Biochemist: The target is a gamma-butyrobetaine hydroxylase-like N-terminal domain-containing protein from Pseudomonadota.

Target sequence: MTKTGIPIPTAIKLHQKSQQLEVTFPGNSYLLPYEYLRVFSPSAEVRGHGNQEMTLIGGKKNVQITDIEAVGRYAIKLTFDDGHDSGLYTWQTLYELGRDYQTNWHQYLKRLEAAGLARSNDTSVKTFHPKHRD

Starting nanobody, numbered sequentially like the target: EVQLLESGGGLVQPGGSLRLSCAASGRTGSPAFPAWFRQAPGKERELVSEIIARGLRRYADSVKGRFTISRDNSKNTLYLQMNSLKPEDTAVYYCNAIYAYEGGSDDYWGQGTLVTVSS

Predicted starting complex, target first:
């Protein structure tokens, strides 16, 4: 019997029209944009090898979630339409993402601006050359 | 506290159907993670099906397409519809429920109901 610790959700719902995942915990409910979930994915691709700095990823403004799968009784796996499916979102991860959304998102947007990256993918570009932001 | 009472088990022929019920008492509200488990003789208890946070359902591979989990919140009751039963489904079936609250959760088990699939 678990008495304390990890928050446990009472509802999980995909809102495909608004591109948000709704996660409800006792006392709190969060609407998590798909873009936010994607660029803050708890995967190794986003978290980076052997350090705590998150990889900065742009171009995900319109990303969709195509599948949601329960993993044990402790997490969900989200599959995005860009092929990303390696993030395991534990209940604690979802709670923290919801709690910290405003701070995380504000800092993310500042990092994008500083790096010359955009939230939108520019489909007129044939090849990206990492040496320039032309 | 919460008490979970299973019913609907019994003897059934291969290919037959049964519907298990699990009535919860002693608490208002619905569990976050209601589930059915089963334990066959000489084997470990295994997950059969669960509802995760009202939005997601999961089934063991061996029962997909044959079993359907559902619930009726107005009756505080969890169901397992079992169709196309096989001898391998013979087991004691247990109701399990995790109730979420601020600061934690409580985990409850029923005493079980026997399902025997035999000609």
């Amino acid at each position: 019997m678990t008495k304390t610790g990890i928050p446990i959700p009472t509802a999980i719902k995909l809102h495909q029209k608004s591109q948000q995942l709704e996660v409800t915990f006792p006392g709190n409910s969060y609407l998590l944009p798909y873009e936010y979930l994607r660029v803050f994915s708890p995967s190794a691709e986003v978290r980076g090898h052997g350090n705590q700095e998150m990889t900065l990823i742009g171009g995900k403004k319109n990303v969709q979630i195509t599948d949601i799968e329960a993993v044990g009784r402790y997490a969900i796996k989200l599959t995005f339409d860009d092929g990303h499916d390696s993030g395991l979102y534990t209940w604690q991860t979802l709670y923290e993402l919801g709690r910290d959304y405003q701070t995380n998102w504000h800092q993310y947007l500042k990092r994008l601006e500083a790096a010359g990256l955009a939230r939108s993918n520019d489909t007129s570009v044939k090849t990206f050359h990492p040496k320039h932001r032309d | 506290e919460v008490q979970l009472l299973e019913s609907g088990g019994g003897l059934v022929q291969p290919g037959g159907s049964l519907r298990l019920s699990c009535a919860a008492s002693g608490r208002t509200g619905s569990p976050a993670f209601p589930a059915w488990f089963r334990q066959a003789p000489g084997k470990e208890r295994e997950l059969v099906s669960e509802i995760i946070a009202r939005g997601l359902r999961r089934y063991a591979d061996s029962v997909k397409g044959r079993f359907t989990i559902s619930r009726d919140n107005s009756k505080n009751t969890l169901y397992l519809q079992m169709n196309s039963l096989k001898p391998e489904d013979t087991a004691v079936y247990y109701c399990n429920a995790i109730y979420a609250y601020e600061g934690g959760s409580d985990d409850y088990w029923g005493q079980g109901t026997l399902v025997t699939v035999s000609s």

Structural biologist: Nothing here is measured; all structures and effects on binding are computed predictions.

Biochemist: The first edit is G55->I in the binder's CDR2, where glycine makes no steady contact. Does the variant gain or lose affinity?

Structural biologist: It is predicted to gain, and becomes the template, our best design so far. I55 packs against target I12, probably burying hydrophobic surface that glycine cannot reach.

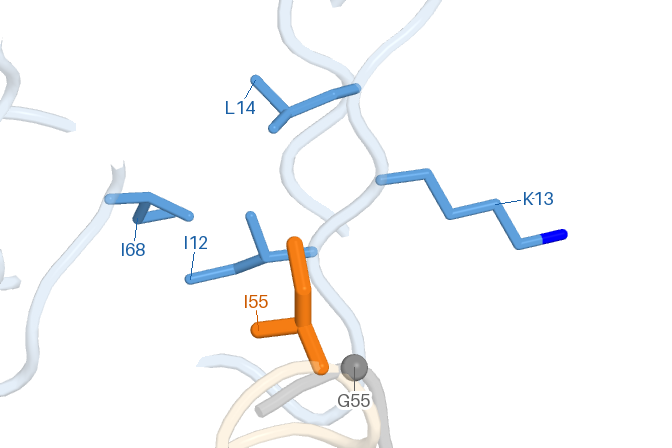
G55->I near target I12, K13, L14 and I68, with the old side chain gray, the new one orange and target residues blue. Only one of the repeated predictions is pictured each time, with dashes for its possible hydrogen bonds; the text follows the consensus of the predictions, so the two can differ.

Biochemist: I52->V shortens a CDR2 residue resting on target W91. Would it be preferred over the template?

Structural biologist: No, the template is predicted to bind far better. The variant has no reliable pose, so lost packing on W91 is only a possible explanation.

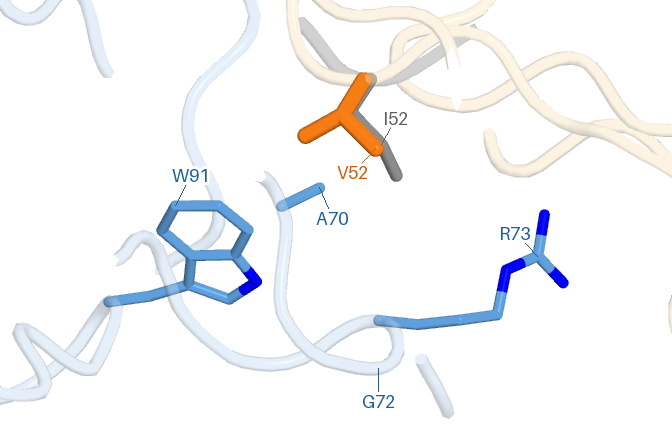
I52->V with target A70, G72, R73 and W91.

Biochemist: In CDR3, S105 lies against target I8. Is S105->T a downgrade?

Structural biologist: Yes, a predicted downgrade, so serine stays. Threonine keeps I8 and adds target T2, which leaves the loss unexplained.

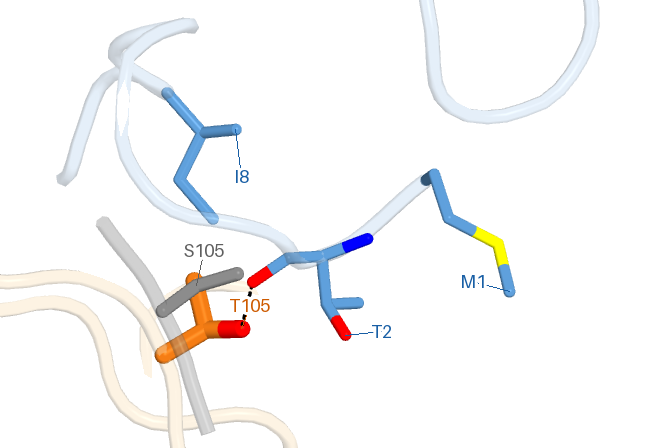
S105->T with target M1, T2 and I8.

Biochemist: Next come S30->P, I52->V, A53->L and I98->V together. S30 in CDR1 has no steady contact, I52 touches target W91, and I98 in CDR3 touches R73. A53 meets target P9, A11 and I12, with a backbone hydrogen bond to I12. Does this reduce affinity?

Structural biologist: No, it raises predicted affinity, giving a new template. L53 keeps those contacts and adds target T10 and W91. V52 rests on A70, V98 grazes I8 and R73, and P30 stays clear. Leucine may take over covering W91, making valine tolerable at 52, but its contribution isn't isolated.

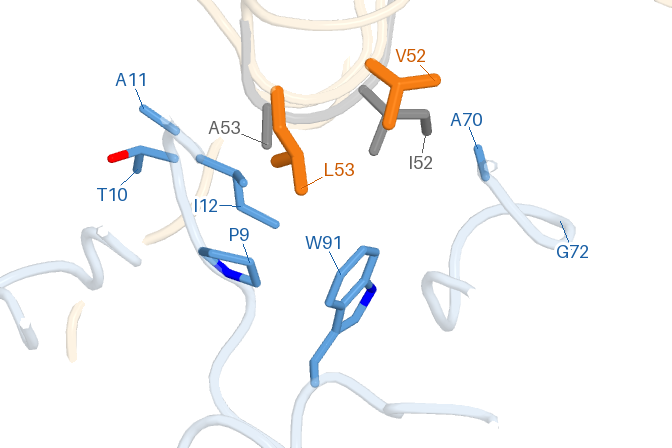
A53->L and I52->V with target P9 through I12, A70 and W91.

Biochemist: G29->D changes a CDR1 residue without steady contacts, and L56->I a CDR2 residue lying on target I68, E69 and A70. How does the pair stack up?

Structural biologist: Ahead in the predictions, so both edits carry forward. I56 touches the same residues and D29 none. Isoleucine may fit this strand better, though the contacts show no reason for the gain.

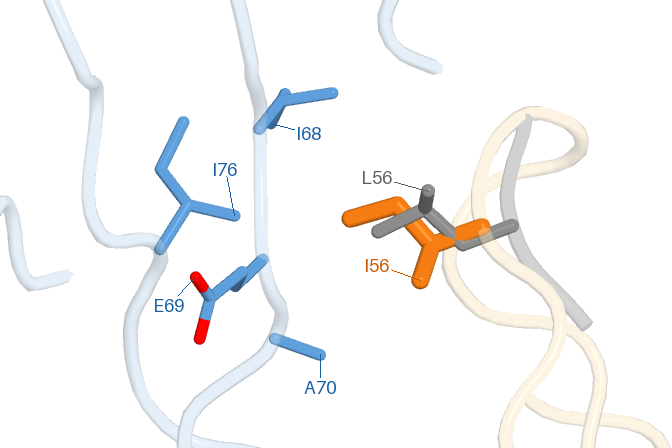
L56->I with target I68, E69, A70 and I76.

Biochemist: F33 in CDR1 sits against target I8, R73 and W91. Does F33->Y gain or lose affinity?

Structural biologist: It loses heavily in the model and is dropped. Tyrosine hydrogen-bonds to the backbone of target P9 but leaves R73, while binder I55 and A100 also lose contacts. The site probably fits phenylalanine too closely to accept a hydroxyl without rearranging.

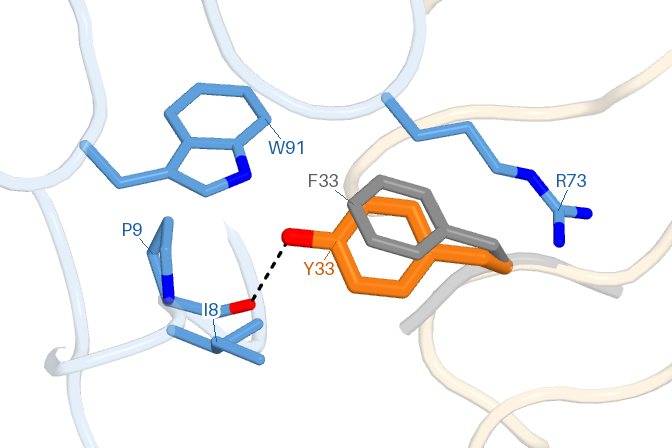
F33->Y with target I8, P9, R73 and W91.

Biochemist: E50 in CDR2 forms a salt bridge with target R73. In CDR3, A100 touches target I8 and P26, Y101 grazes P26, and G103 grazes G5. Would E50->D, A100->S, Y101->Q and G103->L together be preferred?

Structural biologist: No, the template is predicted to bind better. D50 keeps the bridge, S100 adds a hydrogen bond to the backbone of I8, Q101 brushes P7, and L103 meets T4. However, binder R58 now lies near target R73. The shorter acid may draw these positive charges together, though any of the edits could be responsible.

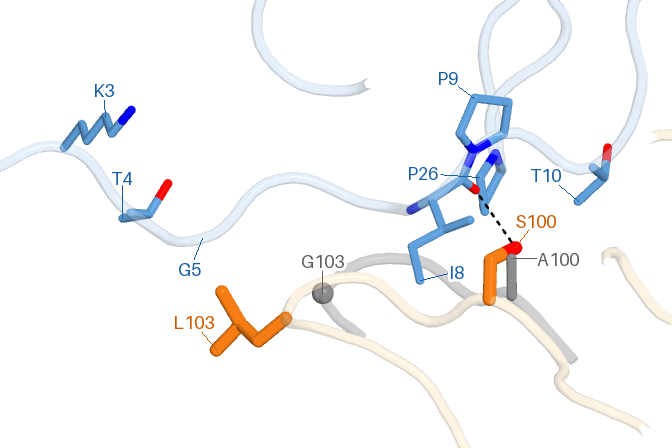
A100->S and G103->L with target T4, G5, I8 and P26.

Biochemist: Now E50->D joins L53->I, G104->P and S105->W. E50 pairs with target R73, and L53 covers P9 through I12 and W91. G104 has no steady contact, and S105 skims T2 and I8. Is this a downgrade?

Structural biologist: Yes, a large predicted downgrade. I53 loses target T10 and the backbone bond to I12, P104 grazes T4, and W105 meets K3. D50 holds the bridge, again with binder R58 near R73. Branching close to the backbone at 53 may spoil the fit, but blame can't be assigned.

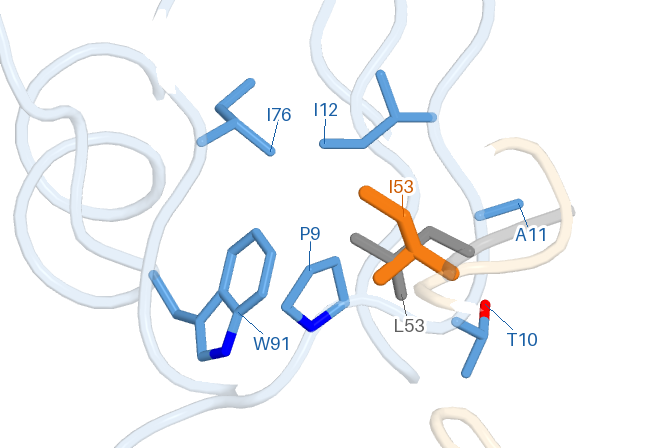
L53->I with target P9 through I12 and W91.

Biochemist: Y101->F and G103->A alter residues that only brush target P26 and G5, respectively. Do they reduce affinity?

Structural biologist: Yes, they reduce predicted affinity, and the template stands. F101 still skims P26, and A103 skims K3, T4 and G5. Such faint contacts don't explain the drop.

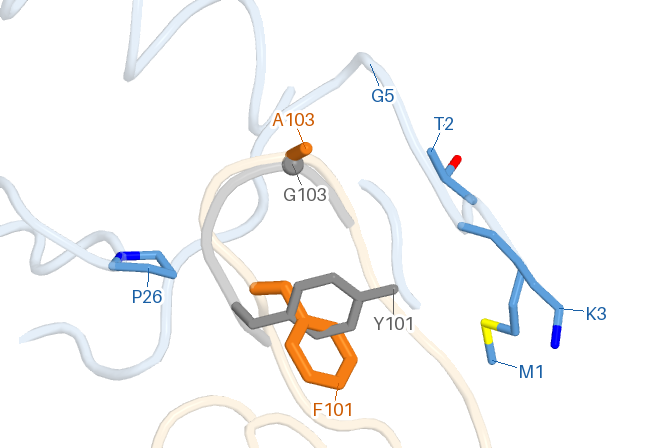
G103->A and Y101->F with target K3, G5 and P26.

Biochemist: L53->N replaces the leucine spanning target P9 through I12 and W91. How does it compare?

Structural biologist: Far behind, by prediction. Asparagine keeps the backbone bond to I12 and adds one to the backbone of P9, but loses T10 and W91. Although binder V52 now reaches W91, a polar amide seems a poor substitute for leucine's hydrophobic packing.

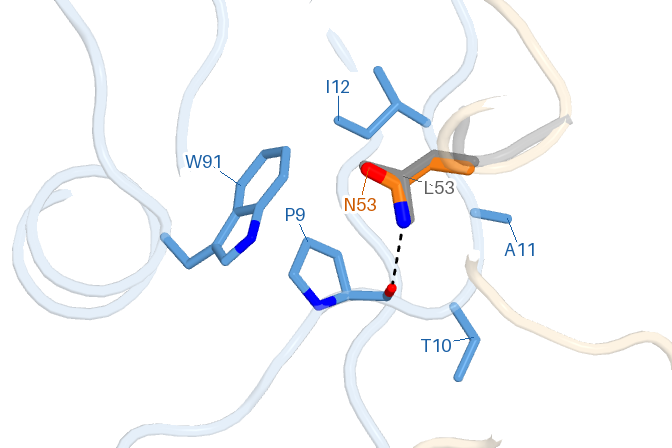
L53->N with target P9 through I12 and W91.

Biochemist: P34 in CDR1 has no steady target contact. Does P34->T gain or lose affinity?

Structural biologist: It gains predicted affinity and becomes the template. T34 makes no steady contact either, but binder E50 now packs on target R73, while I55 leaves K13 and A100 leaves P26. The benefit is presumably indirect, perhaps from freeing the backbone beside F33.

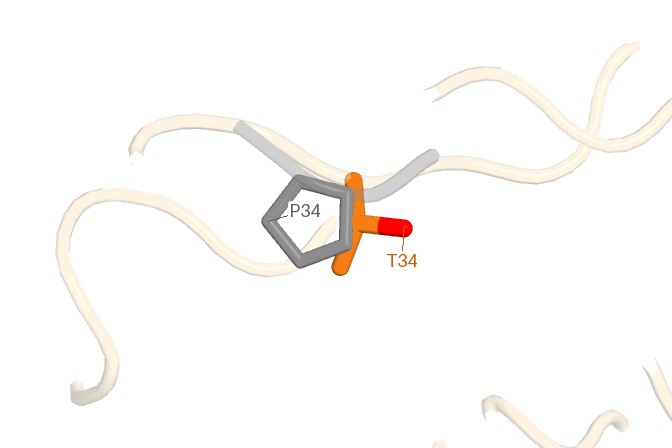
Close-up of P34->T, with no target residue near enough to draw.

Biochemist: A100 now rests on target I8. Would A100->N be preferred?

Structural biologist: No, the model favors the template. Asparagine keeps I8 and hydrogen-bonds to the backbone of target P9. That bond may not repay the cost of stripping water from the amide.

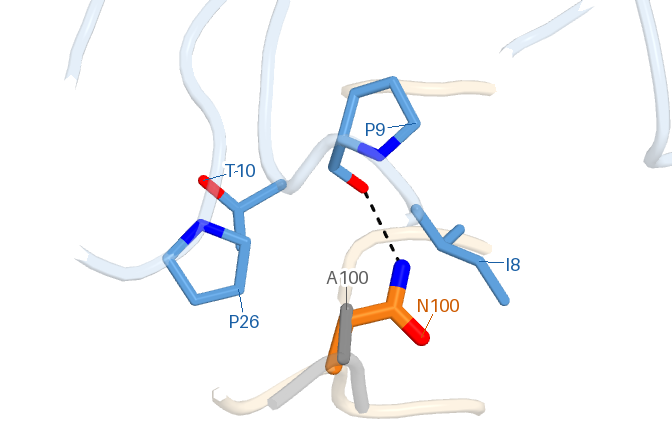
A100->N with target I8, P9, T10 and P26.

Biochemist: Consider A35->E, I56->S, V98->W and D107->M. A35 in CDR1 and V98 graze target R73, I56 covers I68 through A70, and D107 in CDR3 has no steady contact. Is this a downgrade?

Structural biologist: Yes, a severe one in the predictions. E35 forms a salt bridge with R73 and W98 packs against it, while M107 stays clear. But S56 merely brushes A70, E50 loses its packing on R73, and binder L53 and R54 leave target A11. Lost hydrophobic cover and crowding around R73 could both contribute.

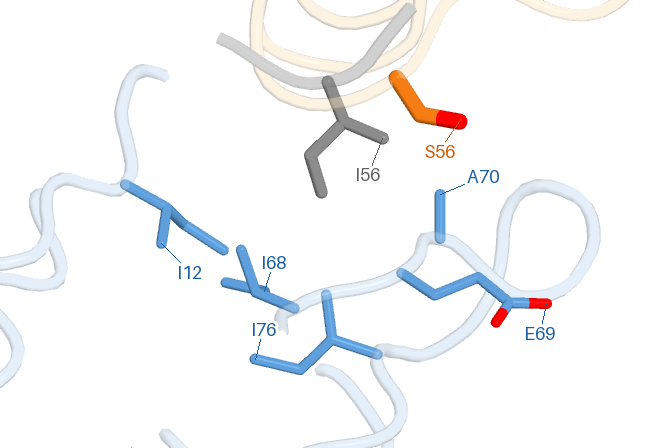
I56->S with target I68, E69, A70 and I76.

Biochemist: Next are F33->L, E50->Y, R54->Y and R58->D. F33 touches target I8, R73 and W91, and E50 pairs with R73. In CDR2, R54 rests on A11, while R58 touches A70 and G72 and hydrogen-bonds to the G72 backbone. Do these edits reduce affinity?

Structural biologist: Yes, predicted affinity falls sharply, and no trustworthy pose emerges. Removing the aromatic ring at 33, the acid at 50 and the arginine at 58 together probably costs too many anchors.

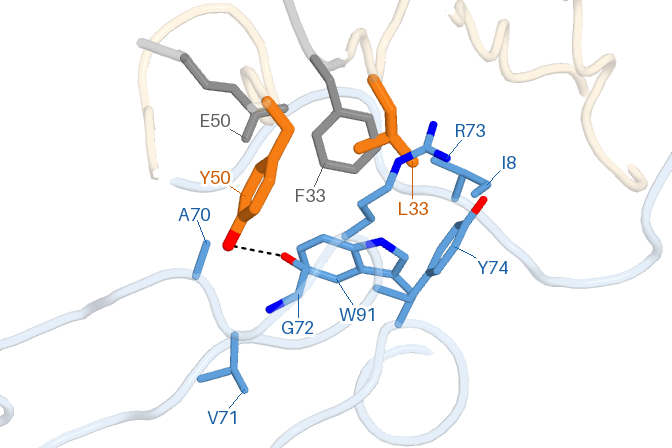
F33->L and E50->Y with target I8, A70, G72, R73 and W91.

Biochemist: How does E50->Y stack up when paired with E102->L? E50 bridges to target R73, and E102 in CDR3 lies on P26.

Structural biologist: Far behind in the model, again without a credible pose. Tyrosine cannot balance the charge of R73, which makes it the likelier cause, though neither edit is tried alone.

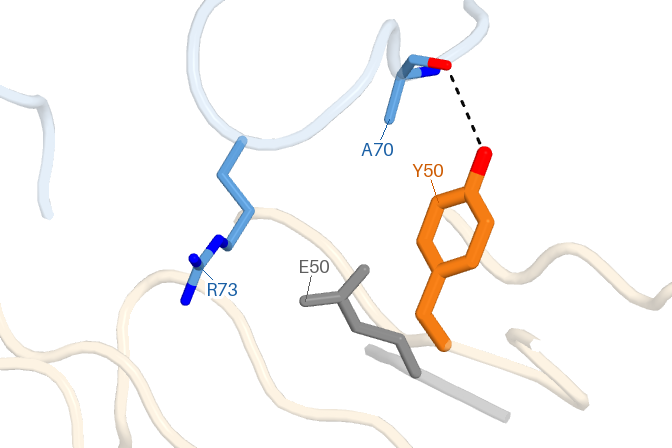
E50->Y with target A70 and R73.

Biochemist: Take T34->M, R54->G, I55->T and R57->K. R54 touches target A11 and I55 touches I12, while T34 and CDR2's R57 have no steady contacts. Is affinity gained or lost?

Structural biologist: Neither; predicted affinity is roughly conserved, and the template stays. G54 gives up A11, T55 packs on I12 and hydrogen-bonds to its backbone, and M34 and K57 stay clear. These positions seem tolerant, though gains and losses might cancel.

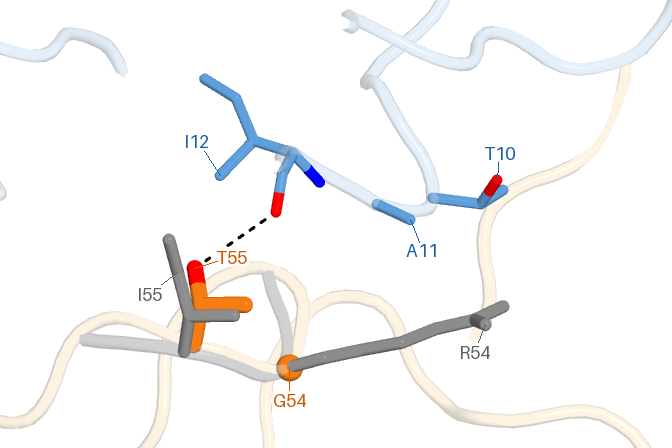
I55->T and R54->G with target T10, A11 and I12.

Biochemist: F33->P replaces the ring lying against target I8, R73 and W91. Would it be preferred?

Structural biologist: No, the template is predicted to bind much better. Proline keeps only R73. Binder A32 picks up target T10 and V52 picks up W91, but that apparently cannot replace the ring's hydrophobic packing.

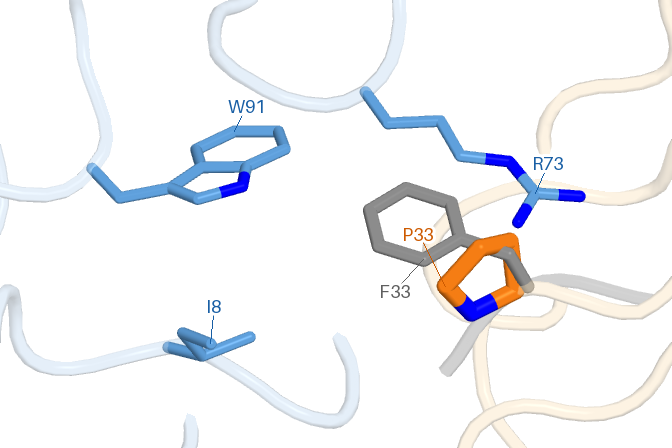
F33->P with target I8, R73 and W91.

Biochemist: Which design comes out best overall?

Structural biologist: The template carrying G29->D, S30->P, P34->T, I52->V, A53->L, G55->I, L56->I and I98->V. It is predicted to bind far better than the start, with a confidently modelled interface.

Final sequence: EVQLLESGGGLVQPGGSLRLSCAASGRTDPPAFTAWFRQAPGKERELVSEIVLRIIRRYADSVKGRFTISRDNSKNTLYLQMNSLKPEDTAVYYCNAVYAYEGGSDDYWGQGTLVTVSS

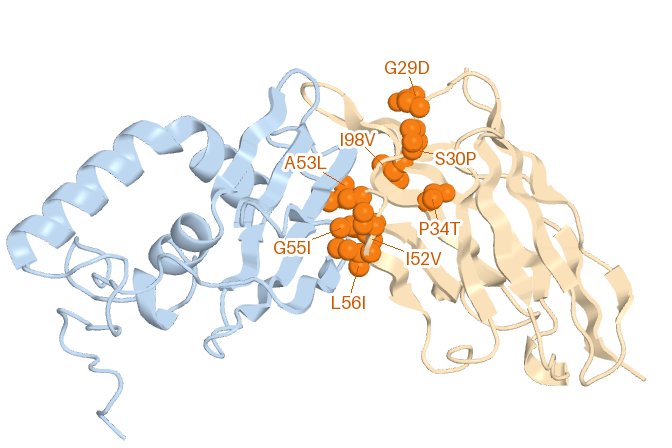
The final complex, with the target pale blue, the binder pale orange and side chains that differ from the start as orange spheres.

Biochemist: What does this target want from a binder?

Structural biologist: The predictions favor hydrophobic packing around target W91 and the strands nearby. Binder position 33 wants phenylalanine against I8, R73 and W91, and 53 wants leucine across P9 through I12 and W91, with its backbone bonded to I12. Isoleucine suits 56, along I68 through A70, and improves on glycine at 55, against I12. Valine at 52 fares badly alone but is tolerated in designs carrying L53.

They also favor keeping the polar anchors: binder E50 paired with target R73, N96 hydrogen-bonded to R73, and R58 bonded to the G72 backbone. N96 is never varied, and the other two only alongside other edits. Threonine is favored over proline at 34, and a small alanine over asparagine at 100.

The predictions argue against trading nonpolar fit for a hydrogen bond at 33, 53 or 100, shortening or removing the acid at 50, and enlarging CDR3 residues toward the target's N-terminus. An added contact helps little if the packing around it suffers.